A tyrosine on one of the target's strands marks this site, where strands and helices meet and bring together a phenylalanine, several leucines and a scatter of lysines. The target is an archaeal HTH hxlR-type domain-containing protein, and the design is a 75-residue minibinder. Every structure here, and every conclusion about binding, comes from computation rather than measurement.

Target sequence: MVPHSHGNGVCNCPIETSMVHIGRKWSINILRDLFSGRKRFKDFLDANPKLSTKMLSARLKELERDRFIEKKVVSTTPLIAEYGLTQKGRALDRILYELSVFSINHCCDEVGRLTPAQKEKALSEVREMLGL

Starting binder: DLTDEEIDIALEEGAYVYGGEDDDDPEGQRAFAAAIVLQMAAAPPETAERMRRRALEKFPGLSDEYLDSIAAELQ

Co-folded model of the target and the binder:
């Protein structure tokens, strides 16, 4: 008898499920920028100099399809669209915070050597950006 | 007056917003083409020609003939 696909439906790894949505190159960078108040297509390009227009549009399309972001067309001639986090997108706030905790505490070669006071100041600024 | 970079950004964002890159979505491609034609009509002639050339270079599904047909319909 044909082996059944029901074996693949027991459960999915929650970490892998999350990474399907946020693990694409640039996805986390765009989400971070939205938390920081950026909302225009060019804002994301300016904040990420190595990000191409083609890659940005692909990531925005994916994030919108998966309902992490929404777009609002403000004008059509000229085209002015603004992008924002949905409630689902805002739920990533604690993940971004914990990424910052990890890098500040464990990636000193890349983020710089910080005193305990400097670490707390940096984390406080991250919490403020995220609305935590 | 728009720079070539600003034109490319506008074209790429427009393709995303209107769904103009979906080969299986002729209405989205039509909406994107209409947006290009309207923006060209609002621009100085030199800028409009640069917009047309760059759009045709970036989006193989567009042609001079197609944009002209859309322009005729929009009058």
């Amino acid at each position: 008898m044909v082996p059944h696909s029901h074996g693949n439906g027991v459960c999915n790894c929650p970490i892998e499920t999350s990474m399907v949505h946020i693990g694409r190159k640039w996805s986390i960078n765009i989400l971070r920028d939205l938390f920081s108040g950026r909302k225009r297509f060019k804002d994301f390009l300016d904040a990420n100099p190595k990000l191409s227009t083609k890659m940005l549009s692909a990531r925005l399309k994916e994030l919108e399809r998966d309902r992490f972001i929404e777009k609002k067309v403000v004008s059509t001639t000229p085209l002015i669209a603004e992008y924002g986090l949905t409630q689902k997108g805002r739920a990533l706030d604690r993940i971004l915070y914990e990424l910052s905790v990890f890098s500040i505490n464990h990636c000193c070669d890349e983020v710089g050597r910080l005193t305990p006071a400097q670490k707390e100041k940096a984390l406080s600024e991250v919490r403020e950006m995220l609305g935590l | 007056d728009l720079t070539d970079e600003e034109i490319d950004i506008a074209l790429e964002e427009g393709a995303y917003v209107y769904g103009g890159e979906d080969d299986d979505d002729p209405e989205g491609q039509r909406a994107f083409a209409a947006a290009i034609v309207l923006q060209m009509a609002a621009a100085p002639p030199e800028t409009a020609e640069r917009m047309r050339r760059r759009a045709l270079e970036k989006f193989p599904g567009l042609s001079d003939e197609y944009l002209d047909s859309i322009a005729a319909e929009l009058q």

That tyrosine is the target's Tyr83. Phe41 and Leu45 lie to one side, a helical stretch runs from Thr53 to Glu64, and the strand residues Lys71 and Val73 lead into a loop bearing Thr76, Thr77 and Leu79. The binder meets this surface with its first helix, through Ile9, Glu12, Glu13, Tyr16, Val17 and Tyr18, while its Glu21 and Asp22 form salt bridges with the target's Lys54 and Lys61. Each candidate is made from the baseline, the best design up to that point, and compared with it.

## Candidate 1

Y16W+V17F is predicted to bind far more weakly than the starting design. The binder's Tyr16 lies against the target's Leu60, Lys61, Lys71 and Tyr83, hydrogen bonding to Glu64 and the Leu60 backbone, while its Val17 touches Lys71 and Leu79. With both enlarged, no reliable pose emerges. Crowding is plausible, and tryptophan also lacks the tyrosine hydroxyl.

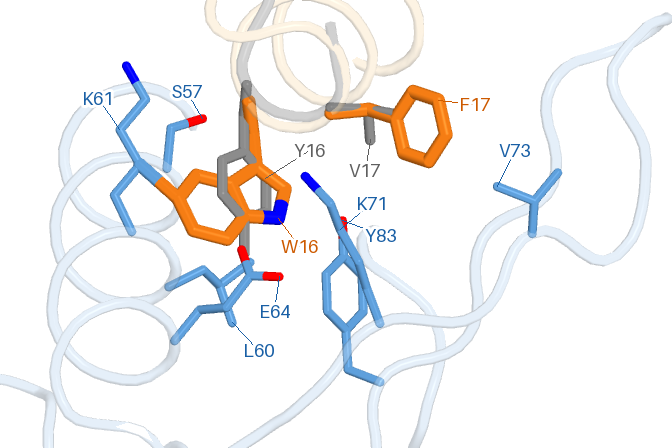
Y16W+V17F near the target's Leu60, Glu64, Lys71 and Tyr83, with old side chains gray, new ones orange and target residues blue. Throughout, dashed lines are the polar contacts of just the one model drawn; the text follows the consensus of the predictions, so the two can differ.

## Candidate 2

A10L+A31R+K58R scores above the baseline, and all three changes are carried forward. The binder's Lys58 only grazed the target's Thr53, whereas Arg58 rests against Lys54 despite their like charges. Neither Leu10 nor Arg31 makes lasting contact, and the binder's Glu21 loses its salt bridge to Lys54, while Glu12 no longer packs against the target's Ser57. These contacts do not explain the gain, though leucine and arginine might help the binder's own fold.

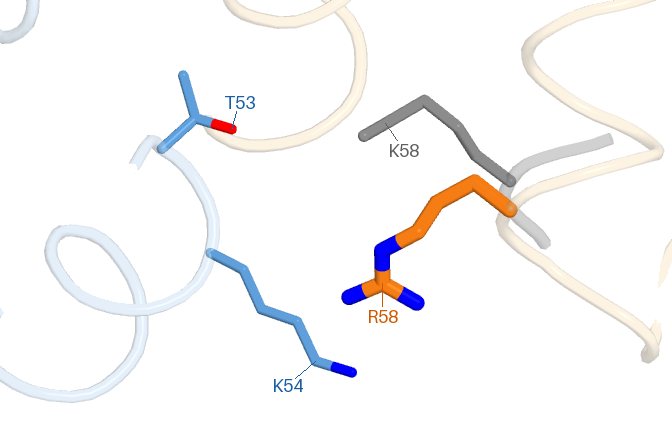
K58R beside the target's Thr53 and Lys54.

## Candidate 3

With Y18L+R58P, predicted binding is weaker. The binder's Tyr18 touched the target's Leu79, but leucine meets Thr76 instead, and Pro58 gives up the contact with Lys54. The salt bridge to the target's Lys61 passes from the binder's Asp22 to Glu21. Proline may disturb the third helix, although the lost aromatic packing could matter too.

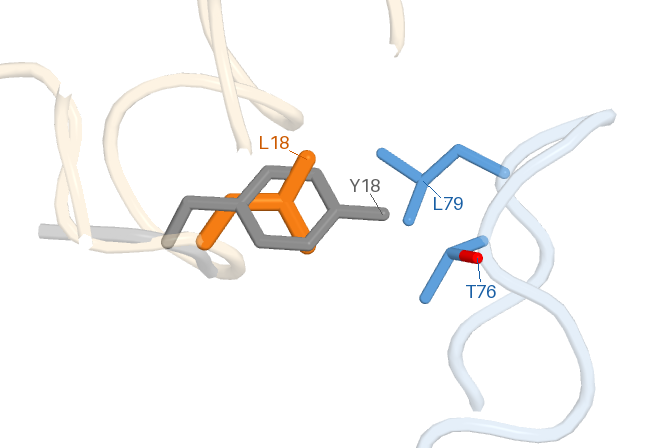
Y18L with the target's Thr76 and Leu79.

## Candidate 4

E13K+Y16S+R58K is expected to be a much weaker binder, and its placement on the target is uncertain. The binder's Glu13 ordinarily leans on the target's Phe41 and hydrogen bonds to Tyr83. Lysine cannot accept that bond and adds positive charge near a lysine-rich surface, while serine is too small to replace the Tyr16 ring. Either seems a likelier cause than restoring the original Lys58.

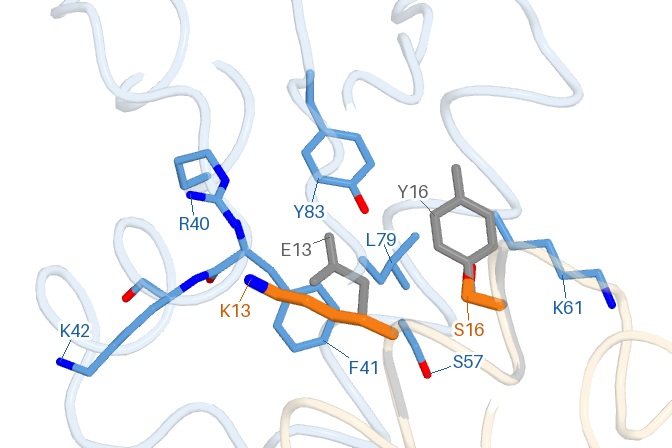
Y16S and E13K laid onto the earlier design's pose, near the target's Phe41, Lys61 and Tyr83.

## Candidate 5

E13D+Q39P scores far below the baseline, with no convincing docked arrangement. Aspartate keeps the charge of the binder's Glu13 but is one carbon shorter, so it may not reach the target's Tyr83. Gln39 merely brushed the target's Pro78 and Leu79, yet proline there could kink the binder's second helix. The two effects cannot be separated.

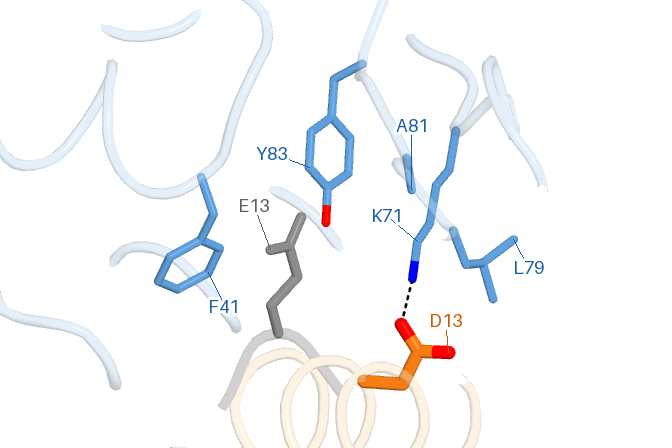
E13D near the target's Phe41, Leu79 and Tyr83.

## Candidate 6

Predicted binding is much weaker for I9L+Y16F. The binder's Phe16 keeps the tyrosine's ring packing but loses the hydrogen bonds to the target's Glu64 and Leu60 backbone. Leu9 still touches the target's Phe41 and Lys42 but misses Leu45, and the binder's Glu12 loses its hydrogen bond to Ser57. These conservative changes suggest that both the hydroxyl and the branching of isoleucine may matter.

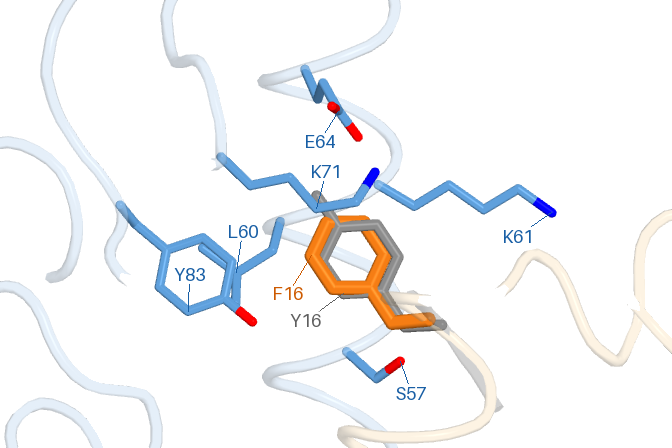
Y16F among the target's Leu60, Lys61, Glu64, Lys71 and Tyr83.

## Candidate 7

I9R+E12D+E13G is predicted to bind far more weakly, and the complex cannot be modelled with confidence. The binder's Glu12 had lain along the target's Thr53 and Lys54 and bonded to Ser57, which aspartate may be too short to do. Arg9 brings charge to the greasy patch at the target's Phe41 and Leu45, and Gly13 removes the partner for Tyr83.

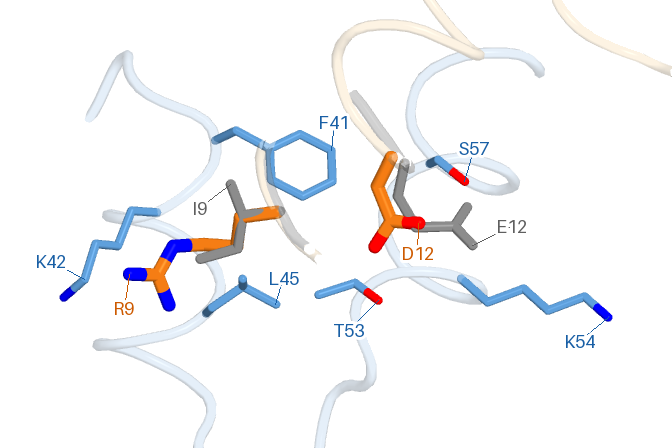
E12D and I9R laid onto the earlier design's pose, near the target's Phe41, Leu45, Lys54 and Ser57.

## Candidate 8

E12Y+E13F scores well below the baseline and finds no dependable pose. Aromatic rings might seem good company for the target's Phe41 and Tyr83, but they replace the binder's carboxylates that bonded to Ser57 and Tyr83. Added bulk and lost negative charge could both contribute.

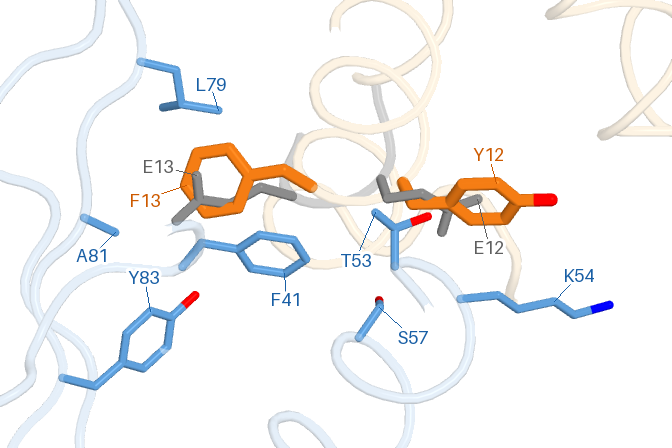
E13F and E12Y near the target's Phe41, Lys54, Ser57 and Tyr83.

## Candidate 9

Y16F+R58H is expected to be a weaker binder. Again the binder's Phe16 keeps its packing without the bonds to the target's Glu64 and Leu60. His58 leaves the target's Lys54, while the binder's Glu12 regains packing against Ser57. The shared loss points to the hydroxyl, and the milder decline than in candidate 6 hints that I9L carried its own cost, though neither change is isolated.

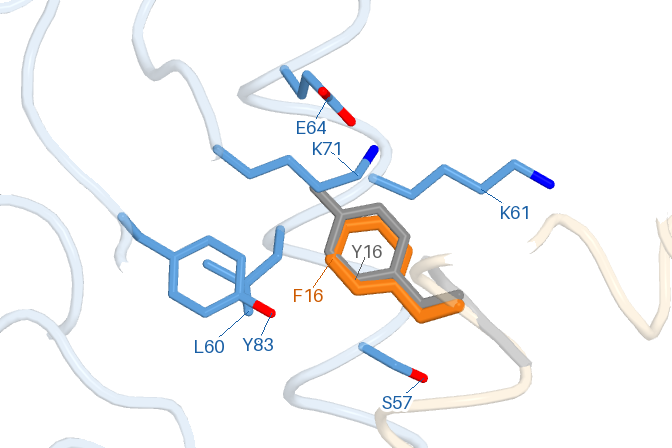
Y16F with the target's Ser57, Leu60, Glu64 and Tyr83.

## Candidate 10

For E12R+E13N+Y18F, predicted binding is far weaker and the pose is unresolved. Arginine puts positive charge where the binder's Glu12 adjoined the target's Lys54, and Asn13 offers Tyr83 a shorter, neutral partner. Those look more disruptive than Y18F, which keeps a ring of the kind that touched the target's Leu79.

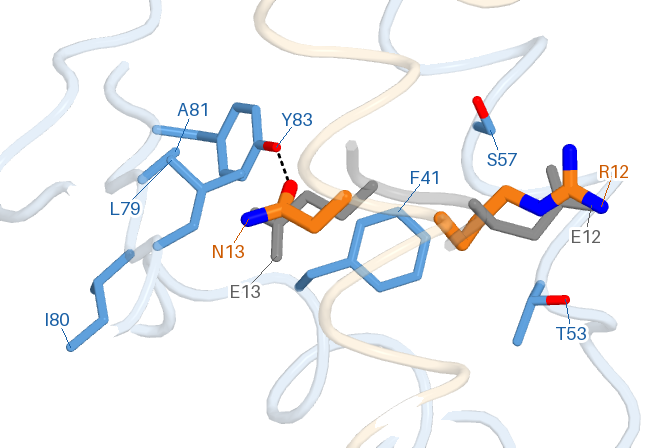
E13N and E12R near the target's Phe41, Thr53, Ser57 and Tyr83.

## Candidate 11

E13D+Y16G+L38Q falls far below the baseline in score, with no trustworthy interface to inspect. Glycine removes the whole Tyr16 side chain and may loosen the binder's first helix, while Asp13 again shortens the reach toward the target's Tyr83. The binder's Leu38 scarcely met the target's Thr77, so any effect of glutamine is probably indirect.

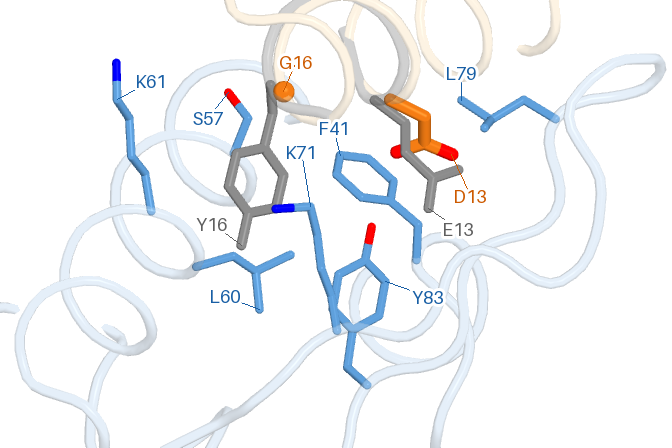
Y16G and E13D laid onto the earlier design's pose, near the target's Phe41, Leu60, Lys71 and Tyr83.

## Candidate 12

E13Y+G14D is predicted to bind much more weakly, and it does not settle convincingly on the site. Tyrosine can hydrogen bond, but is a bulky substitute for the binder's Glu13 beside the target's Phe41 and Tyr83. The binder's Gly14 just skimmed the target's Leu79, so aspartate may push a charge into a tight, nonpolar space.

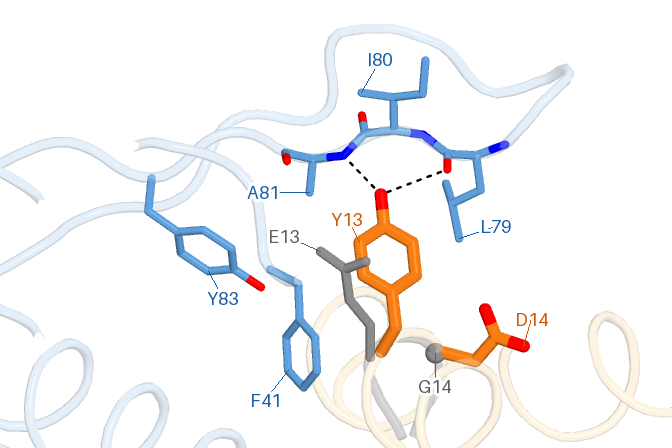
E13Y+G14D near the target's Phe41, Leu79, Ala81 and Tyr83.

## Candidate 13

E12Q+V17Q+Y18H is expected to be a far weaker binder, again without a credible pose. Gln12 keeps glutamate's length but drops the charge beside the target's Lys54. The binder's Val17 and Tyr18, both of which touched the target's Leu79, become more polar, which probably suits that leucine poorly.

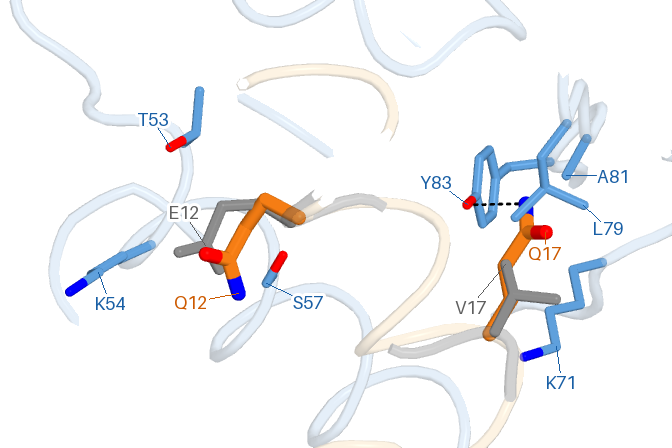
V17Q and E12Q near the target's Lys54, Ser57, Lys71 and Leu79.

## Candidate 14

I9F+E12L+E13K scores far below the baseline, and its binding mode is left in doubt. Leucine cannot make the binder's Glu12 bond to the target's Ser57, and Lys13 reverses the charge facing Tyr83. Phe9 remains hydrophobic but may be too large for the space by the target's Phe41 and Leu45.

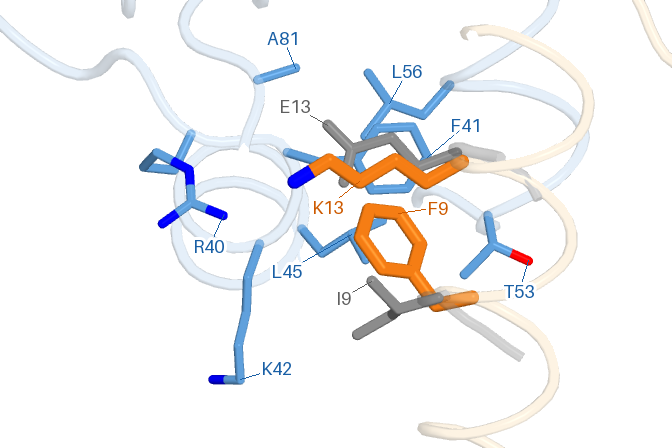
I9F and E13K laid onto the earlier design's pose, near the target's Arg40, Phe41, Lys42 and Leu45.

## Candidate 15

Predicted binding drops steeply with I9H+L38T+R58Y, and no firm pose is found. Histidine is flatter and more polar than the binder's Ile9, and likely a poorer partner for the target's Phe41 and Leu45. The candidate also replaces Leu38, which lay near the target's Thr77, and Arg58, which touched Lys54, so histidine need not be the cause.

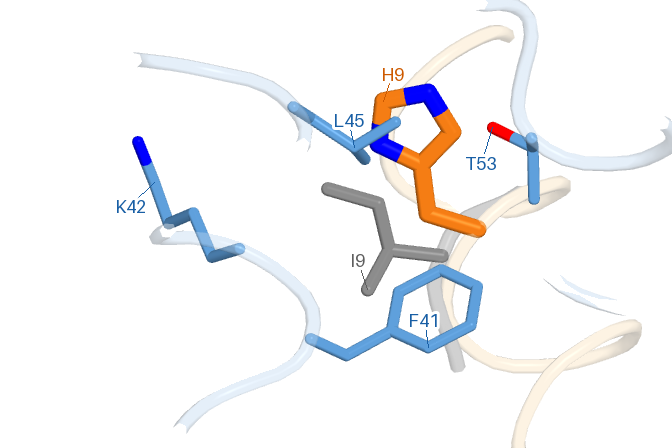
I9H beside the target's Phe41, Lys42, Leu45 and Thr53.

## Candidate 16

L38S+R58Y is predicted to bind far more weakly. The binder's Ser38 grazes the target's Thr77 just as leucine did, and Tyr58 loses the contact with Lys54. So small a difference at the interface does not explain so large a decline. Leu38 may support the binder's core, which would also fit the results with glutamine and threonine there.

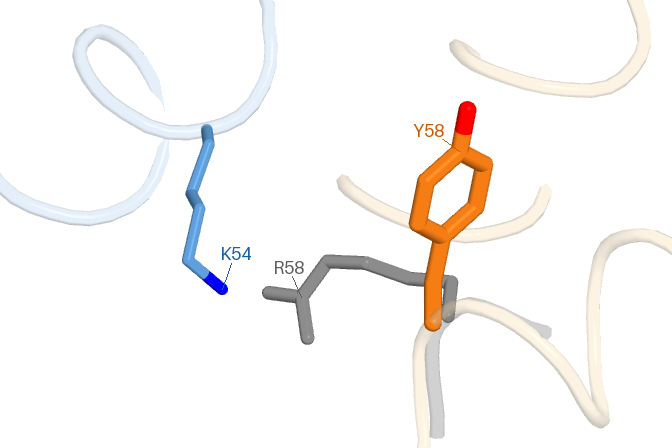
R58Y and the target's Lys54.

## Candidate 17

V17I+A35F is predicted to bind more tightly, and both changes join the baseline. The binder's Ile17 keeps valine's contacts with the target's Lys71 and Leu79 and reaches Val73. Phe35 lies against the target's Thr76 and Leu79, where alanine made no lasting contact.

Nearby, the binder's Leu10 now meets Leu79, Tyr18 trades that leucine for a hydrogen bond to Thr76, and Gln39 bonds to the Thr76 backbone. Farther off, the binder's Arg58 stops packing against the target's Lys54. Fuller enclosure of the target's loop probably accounts for the gain, but neither change can be credited alone.

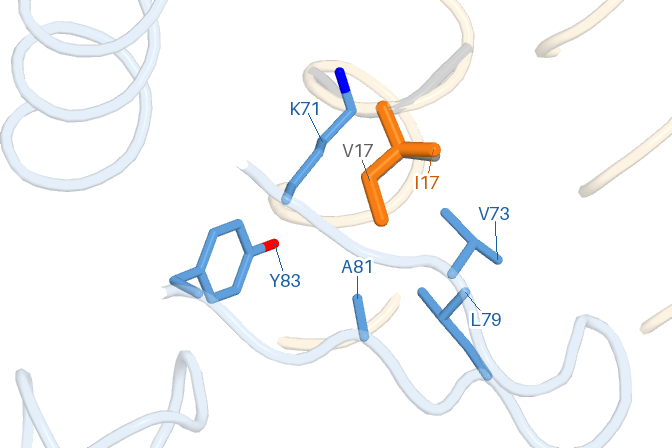
V17I among the target's Lys71, Val73, Leu79, Ala81 and Tyr83.

## Candidate 18

L62I+S69A scores about the same as the baseline and is not kept. Neither binder position, one in a loop and one in the fourth helix, makes sustained contact with the target before or after, which fits the unchanged prediction.

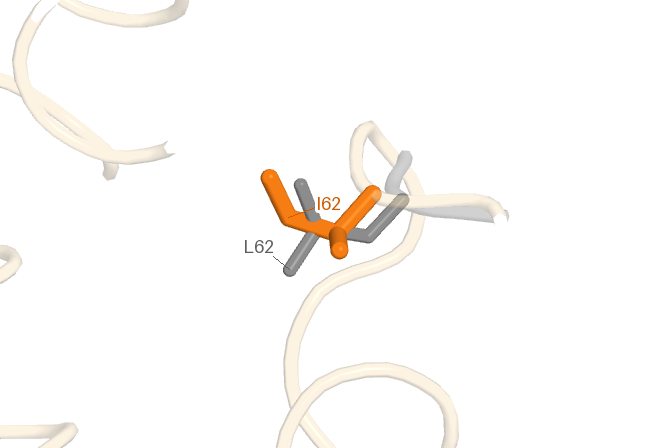
L62I, with no target residue close enough to be drawn.

## What the predictions favor

The best design is candidate 17, carrying A10L+V17I+A31R+A35F+K58R. It is predicted to bind far more tightly than the starting design, with a confidently modelled interface.

Final binder: DLTDEEIDILLEEGAYIYGGEDDDDPEGQRRFAAFIVLQMAAAPPETAERMRRRALERFPGLSDEYLDSIAAELQ

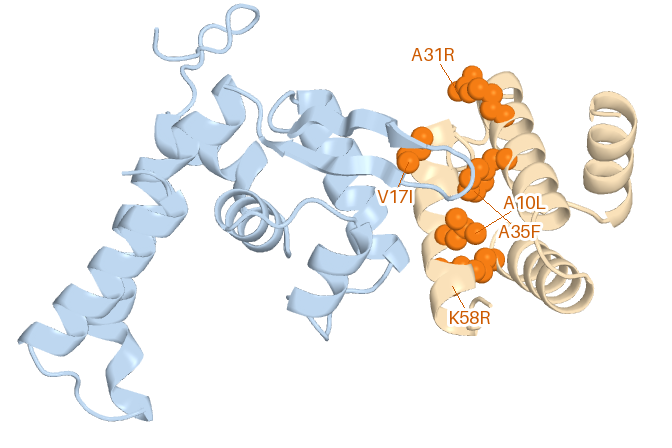
The final complex, with the target pale blue, the binder pale orange and side chains that differ from the start as orange spheres.

The predictions favor keeping the core of the binder's first helix. Position 9 suits isoleucine, against the target's Phe41 and Leu45. Positions 12 and 13 suit glutamates, long enough to pack while hydrogen bonding to the target's Ser57 and Tyr83. Position 16 suits tyrosine, with its ring among the target's Leu60, Lys61, Lys71 and Tyr83 and its hydroxyl available to Glu64. Every candidate altering any of these scores lower, although always with more than one change present.

The room for improvement appears around the target's Val73 and its Thr76 to Leu79 loop. There the final binder supplies hydrophobic packing from Leu10, Ile17 and Phe35, edged by hydrogen bonds from Tyr18 to Thr76 and from Gln39 to Thr76 and Thr77. At the rim, its Glu21 bonds to the target's Ser57 and its Arg58 to Thr53.

The predictions argue against shortening or neutralizing the interface glutamates, adding positive charge to the helix face that meets the target, removing the Tyr16 hydroxyl, or placing polar side chains against the target's Leu79. They also suggest caution with proline in the binder's helices and with polar replacements for its Leu38, which may matter more to the fold than its light contact implies.